Designing a nanobody against an Hpt domain

A histidine on an exposed helix is the landmark of this site on the Hpt domain-containing protein from a Calditrichota bacterium. The binder is a nanobody, numbered sequentially along its chain rather than by an antibody scheme. All structures and outcomes here are computed predictions, not measurements.

Target: MGEVLNREELMARVDNDLELLGELIELYREDAPELLEQVRKAIEEHHGPNLKHYAHTLKGAVGNFCAQRAYELAYKLEKAGAENDFSTAAQDYQALVEELQRVEQALDGLASECAAGSSV

Starting binder: QVQLVESGGGLVQPGGSLRLSCAASGFIFGIIDMGWYRQAPGKQRELVARFLSFPSPEYADSVKGRFTISGDNAKNTVYLQMNSLKPEDTAVYYCNAEVILGLRTGETEDYWGQGTQVTVSS

Predicted complex (target, then binder):
Amino acid sequence: MGEVLNREELMARVDNDLELLGELIELYREDAPELLEQVRKAIEEHHGPNLKHYAHTLKGAVGNFCAQRAYELAYKLEKAGAENDFSTAAQDYQALVEELQRVEQALDGLASECAAGSSV
Amino acid sequence: QVQLVESGGGLVQPGGSLRLSCAASGFIFGIIDMGWYRQAPGKQRELVARFLSFPSPEYADSVKGRFTISGDNAKNTVYLQMNSLKPEDTAVYYCNAEVILGLRTGETEDYWGQGTQVTVSS
Repeated sequence: MGEVLNREELMARVDNDLELLGELIELYREDAPELLEQVRKAIEEHHGPNLKHYAHTLKGAVGNFCAQRAYELAYKLEKAGAENDFSTAAQDYQALVEELQRVEQALDGLASECAAGSSV
Repeated sequence: QVQLVESGGGLVQPGGSLRLSCAASGFIFGIIDMGWYRQAPGKQRELVARFLSFPSPEYADSVKGRFTISGDNAKNTVYLQMNSLKPEDTAVYYCNAEVILGLRTGETEDYWGQGTQVTVSS
């Protein structure tokens, strides 16, 4: 399958604890939409410090799920905020939203495995 | 709560090598990045290397080409290989982890190890 997230690395991060992984996925689902909205608002307002701040945390969150492309896109937005350079921010944000939808689908699959107690 | 334990410091002659280790324990999932900082007597703490920076690890200019940061995710451990050591590398080396406190708010916090002494004799 594609490299939306690195499953082997993620399982190592949670020490193969499927119950913990399931809890972390639910926490992410509950909180990530607000964080993503803060990124969108910072871009709309051309607020460099906020864009840097919220993109930095989003970068870390998706990095913890080992989602490399989402990580790269969030990093690009973080850099845009730090440099106060919004020239490609709307386009980069849209690409990030699309990649996060793919991440969400991958997490849905993992959550089903955690609930069912499926082996990897 | 993340706990960071450094090891590997010591006394070494100029040109020598040391390998520092930092083991993270407790809840490690929220770690955004890990790195090494150092503080020489009478100076401010300064960045040495950051591991999870993308697209590649970040290094202070003063250590590029001599120091290498690496990690072992299975053991929640980061390493700093220090080669071609110079007296000016003498410092207490601190492991740092940046951790998400609130995903919704974007808040983060830095966690620090106790530090390990590196002394390069002149």

The histidine is target H56. At the start, the binder's CDR1 loop reaches target L24, H56 and N64, CDR2 meets target Y71, and CDR3 spans the helices carrying target D31 and T57. Each design is made from, and compared with, the best so far, called the parent. Edits are always in the binder.

Problem. In CDR3, L103 nestles against target Y28, D31, A32 and L35. What does L to I at position 103 do?

Solution. Predicted binding is far weaker, and the binder cannot be placed reliably. Isoleucine is similarly hydrophobic but branches nearer the backbone, so shape probably matters here.

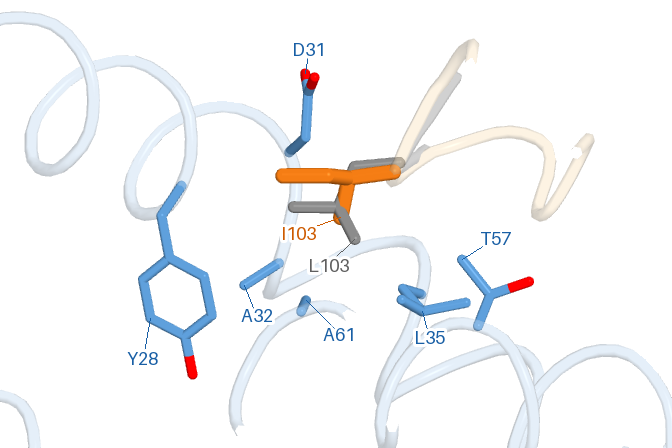
L to I at position 103 near target Y28, D31 and L35, with the old side chain gray, the new one orange and target residues blue. The close-ups each come from a single predicted structure, whose polar contacts are dashed; the text follows the consensus of the predictions, so the two can differ.

Problem. How does L to V at position 103 fare against the same patch?

Solution. It ranks far lower, with no dependable pose. Valine also branches early and is shorter, so it may not fill the space leucine occupies.

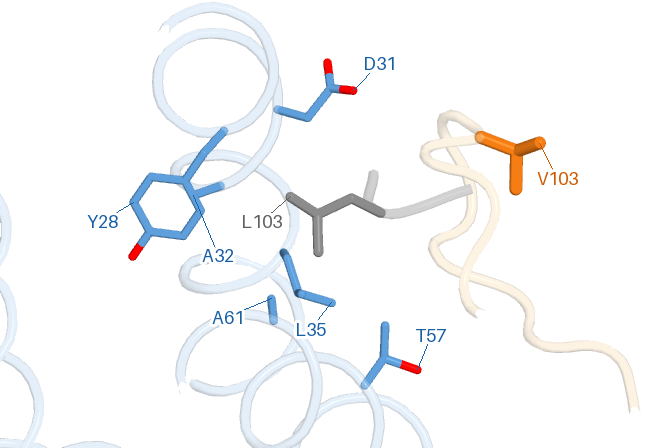
L to V at position 103, overlaid on the parent's pose, near target Y28, D31 and L35.

Problem. The backbone of G106 in CDR3 hydrogen-bonds to target T57. What follows from G to N at position 106?

Solution. The edit is expected to hurt badly, and no clear binding mode emerges. This close approach may require glycine's small size or backbone freedom.

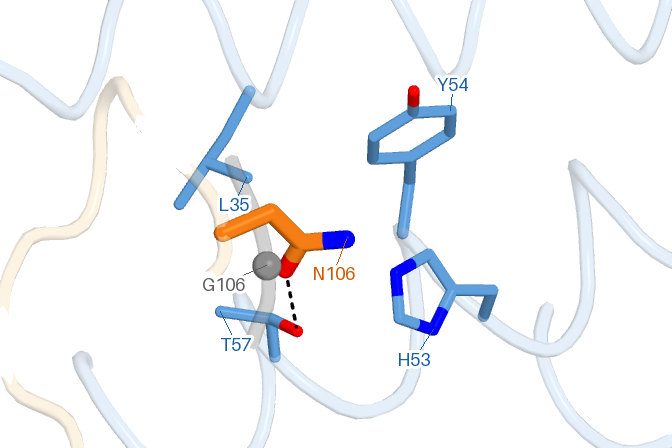
G to N at position 106 beside target H53, Y54 and T57.

Problem. G30 in CDR1 only grazes target N64. What about G to P at position 30?

Solution. Predicted affinity is much lower, and the placement is uncertain. Proline restricts the backbone and removes its amide hydrogen, which could distort the neighboring contacts.

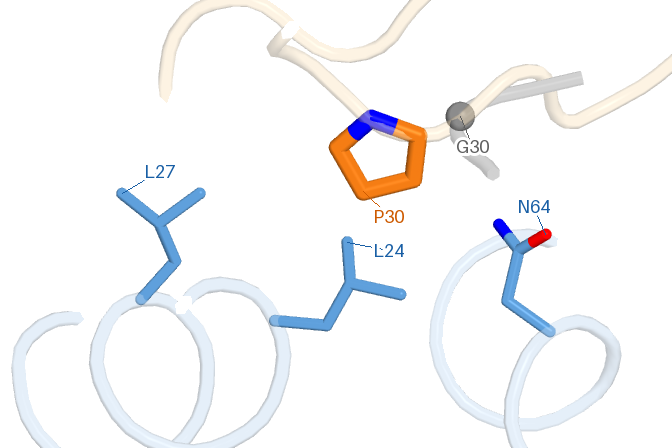
G to P at position 30 near target L24, L27 and N64.

Problem. F27 in CDR1 rests on target L24. How does F to I at position 27 compare?

Solution. It ranks higher and becomes the parent. I27 has no lasting target contact, but binder I28 now meets target L20 and binder I100 meets target G60, while binder F29 leaves target V14. Removing the ring may let the loop settle more favorably.

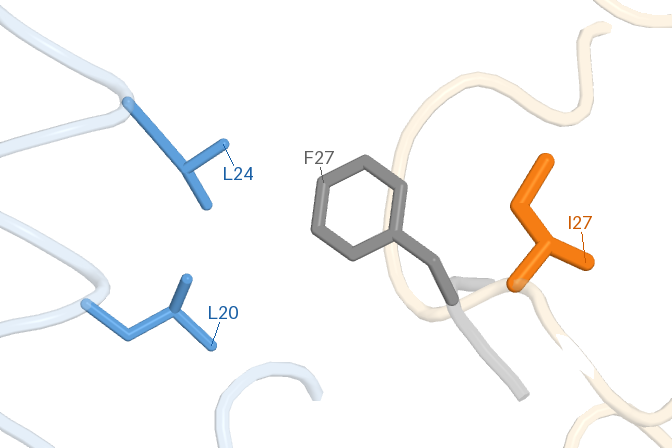
F to I at position 27 with target L20 and L24.

Problem. E98 in CDR3 leans on target H56 and hydrogen-bonds to it. What is the effect of E to D at position 98?

Solution. Predicted binding is stronger, and the edit is kept. D98 retains the hydrogen bond without the packing. Binder D33 gains a salt bridge to target K59, binder P55 meets target Y75, and binder N76 hydrogen-bonds to target R13. The shorter acid perhaps lets the binder sit closer.

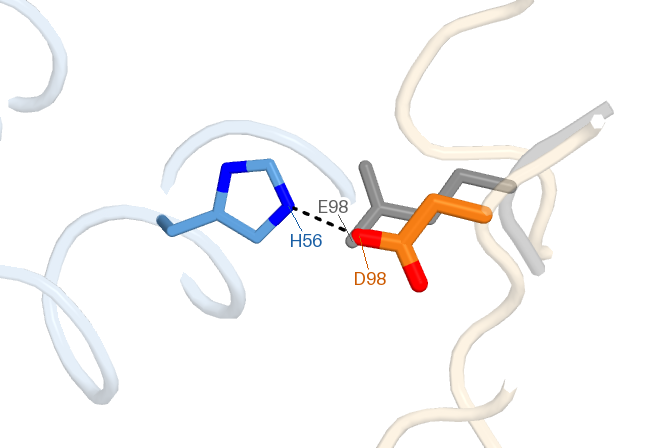
E to D at position 98 beside target H56.

Problem. Binder F29 contacts target L24, N64 and F65, and binder I31's backbone bonds to target N64. Binder P55 and L103 touch target Y75 and the target's Y28 patch, respectively. What happens with F to S at position 29, I to R at 31, P to A at 55 and L to P at 103?

Solution. The design ranks far lower and has no trustworthy pose. Lost hydrophobic packing is a plausible cause, though no single edit can be blamed.

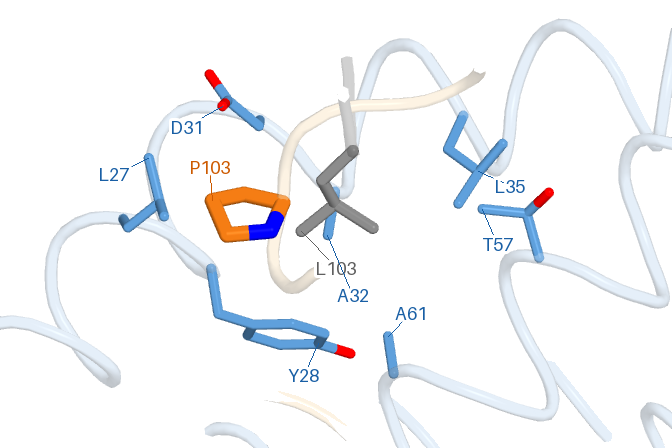
L to P at position 103, overlaid on the parent's pose, near target Y28, D31 and L35.

Problem. Backbone hydrogen bonds now join binder G30 to target N64 and binder G106 to target H53 and T57. Binder D33 pairs with target K59, and binder L103 fills its patch. What about G to P at position 30, D to R at 33, L to M at 103 and G to Q at 106?

Solution. Predicted affinity falls sharply, leaving the pose unresolved. The proline, already damaging alone, may suffice, and arginine could also repel target K59.

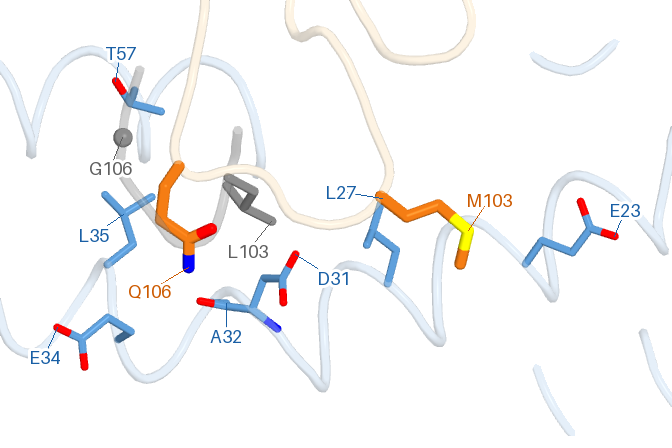
L to M at position 103 and G to Q at 106, overlaid on the parent's pose, near target D31, L35 and T57.

Problem. Binder I32 covers target H56 and G60, binder S53 brushes target Q68 and Y71, and binder L103 and G106 sit as before. How do I to V at position 32, S to L at 53, L to G at 103 and G to D at 106 fare together?

Solution. Predicted binding is much weaker, and the binder shifts. Its L53 gains contact with target G63 and Y71, but its V32 loses target H56, its G103 makes only a backbone bond to target D31, and its D106 disengages. Binder R50 also nears the like-charged target K59. These costs probably outweigh the gains.

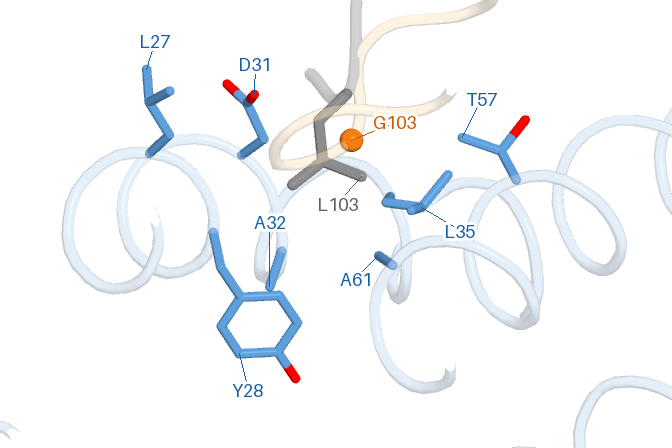
L to G at position 103 near target Y28, D31 and L35.

Problem. With binder I32 lying over target H56 and G60, what does I to H at position 32 do?

Solution. It ranks far lower, with no convincing placement. A polar ring may fit poorly where an aliphatic side chain lies close to the helix.

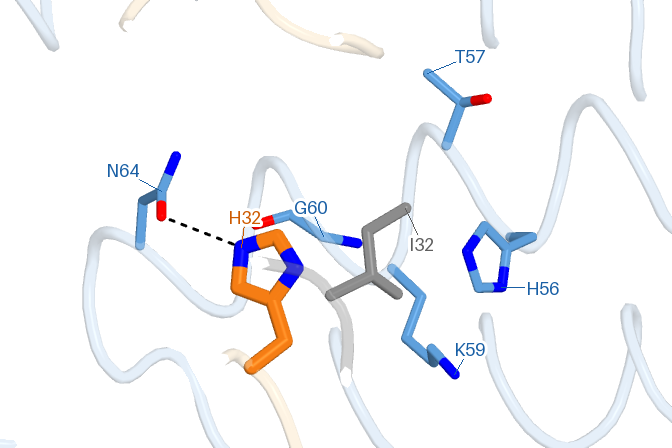
I to H at position 32 near target H56, K59 and G60.

Problem. F54 in CDR2 lies against target Y71, E72 and Y75. What comes of F to R at position 54?

Solution. Predicted affinity is lower. R54 touches only target Q68 and forms no salt bridge with target E72, suggesting that this surface prefers an aromatic ring.

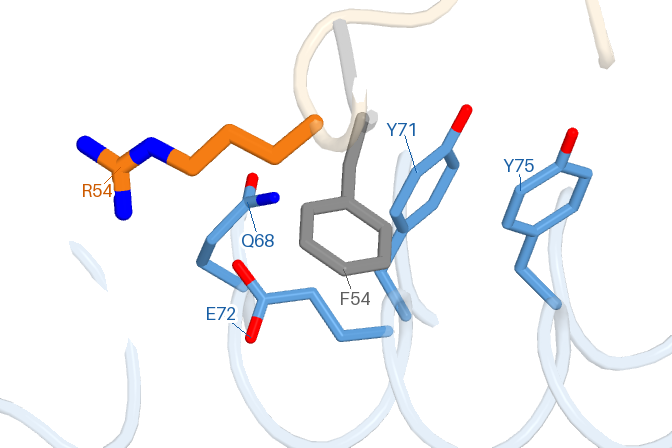
F to R at position 54 with target Q68, Y71, E72 and Y75.

Problem. Binder R104 contacts target E34 and forms a salt bridge with target D31, while binder I32, D33 and G106 line the target's H56 helix. What about I to T at position 32, D to S at 33, R to T at 104 and G to S at 106?

Solution. The combination is expected to hurt greatly, and no reliable pose results. Removing the charges that pair with the target may contribute, but the effects cannot be separated.

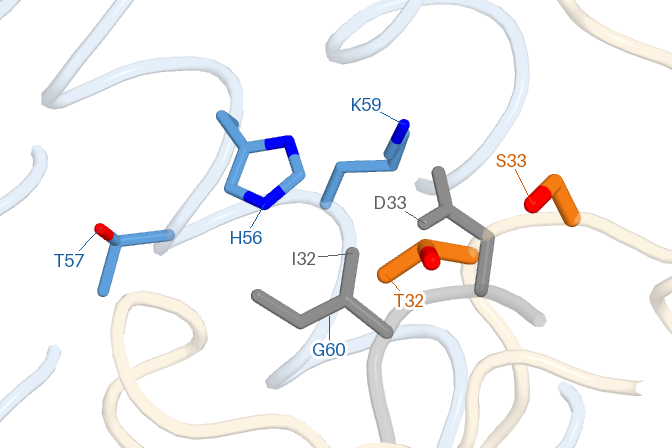
I to T at position 32 and D to S at 33 near target H56, K59 and G60.

Problem. Binder T108 touches target T57, as binder G106 does, and binder F29 and L103 occupy their hydrophobic patches. What follows from F to T at position 29, L to F at 103, G to A at 106 and T to I at 108?

Solution. The design ranks far lower and docks differently. Its T29 has no stable contact, its F103 moves to target L20, its A106 skims target D31 and T57, and its I108 meets target G60. Disturbing both hydrophobic anchors may undo the original arrangement.

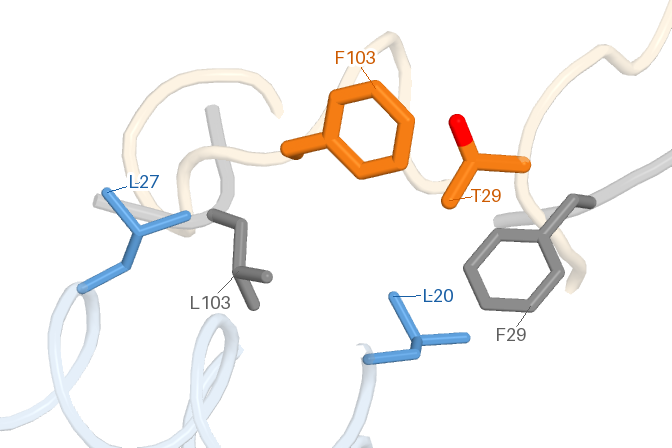
L to F at position 103 and F to T at 29, with the parent overlaid on the variant's pose, near target L20 and L27.

Problem. Binder I28 contacts target R13 and L20, binder F29 sits by target F65, binder S53 grazes target Y71, and binder D98 bonds to target H56. How do I to W at position 28, F to N at 29, S to K at 53 and D to S at 98 compare?

Solution. Predicted binding is far weaker, with no settled pose. Losing the ring at 29 or the acid at 98 could be responsible, but neither is tested alone.

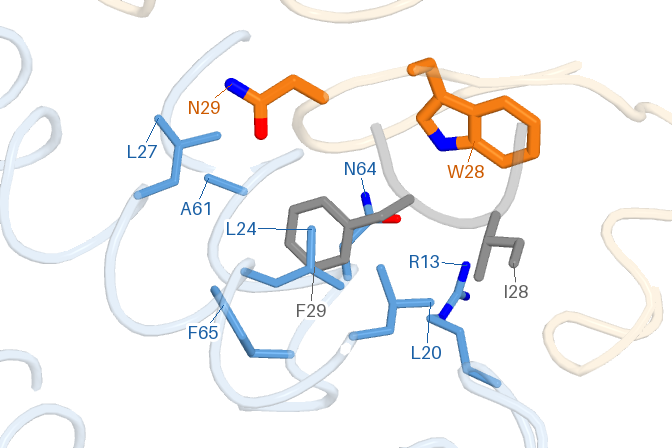
F to N at position 29 and I to W at 28, overlaid on the parent's pose, near target R13, L20, L24 and F65.

Problem. Binder D33 pairs with target K59, binder F54 and P55 lie along the target's Y71 to Y75 stretch, and binder T108 touches target T57. What happens with D to E at position 33, F to Y at 54, P to G at 55 and T to F at 108?

Solution. Predicted affinity is higher, and all four edits carry forward. E33 keeps the salt bridge and reaches target H56, although it nears the like-charged target E78. Y54 hydrogen-bonds to target E9 and rests on target C66, Q68 and Y71, while F108 covers target H53 and H56. G55 makes no persistent contact, but binder S53 now bonds to target Y71 and binder E58 to target Y75. Added aromatic packing and a more flexible CDR2 may both help, though no edit can take sole credit.

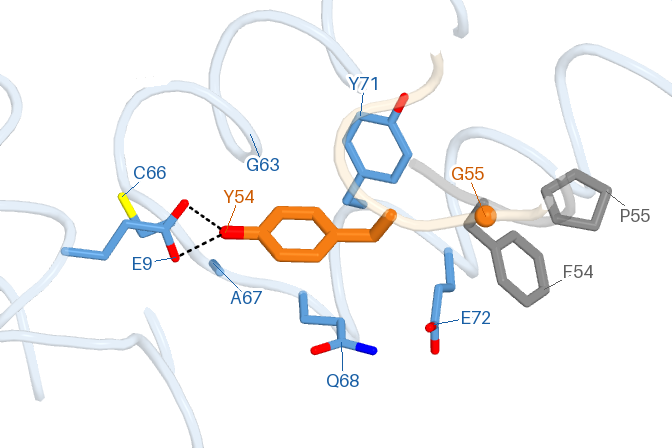
F to Y at position 54 and P to G at 55 near target E9, C66, Q68 and Y71.

Problem. I100 in CDR3 sits on target T57 and A61. What does I to P at position 100 do?

Solution. It ranks far lower. The binder adopts another pose, with P100 only skirting target R13 and N64. Proline probably bends CDR3 away from its earlier fit.

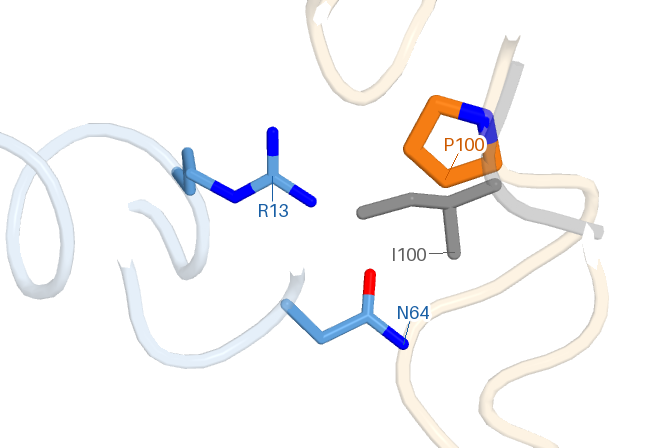
I to P at position 100, with the parent overlaid on the variant's pose, near target R13 and N64.

The best design carries I27, E33, Y54, G55, D98 and F108. It ranks far higher than the start, and its interface is predicted with confidence.

Final binder: QVQLVESGGGLVQPGGSLRLSCAASGIIFGIIEMGWYRQAPGKQRELVARFLSYGSPEYADSVKGRFTISGDNAKNTVYLQMNSLKPEDTAVYYCNADVILGLRTGEFEDYWGQGTQVTVSS

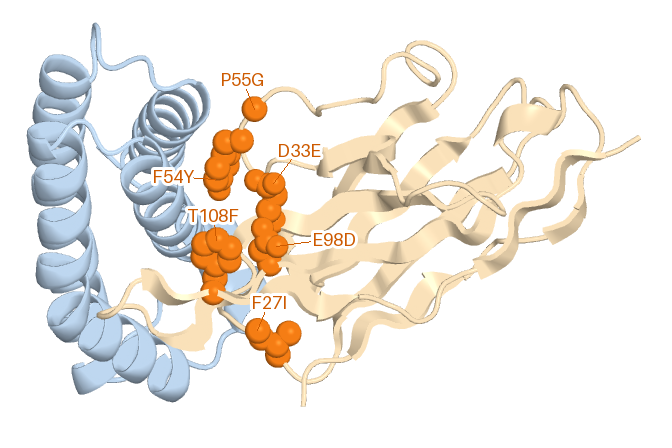
The final complex, with the target pale blue, the binder pale orange and side chains that differ from the start as orange spheres.

The predictions favor closely fitted hydrophobic side chains on the binder: leucine at 103 against target Y28 and L35, isoleucines at 32 and 100 along the target's H56 helix, and probably phenylalanine at 29 against target L24 and F65. Around target H56, they favor the short acid at 98 and, on evidence from combined edits, an acid at 33 facing target K59 and an aromatic ring at 108. Position 54 appears to want an aromatic ring beside target Y71, whereas 27 does better with isoleucine than phenylalanine.

They also favor keeping binder G30 and G106, whose backbones bond to target N64 and to target H53 and T57, respectively. They disfavor proline at 30 or 100, isoleucine or valine at 103, asparagine at 106, histidine at 32 and arginine at 54.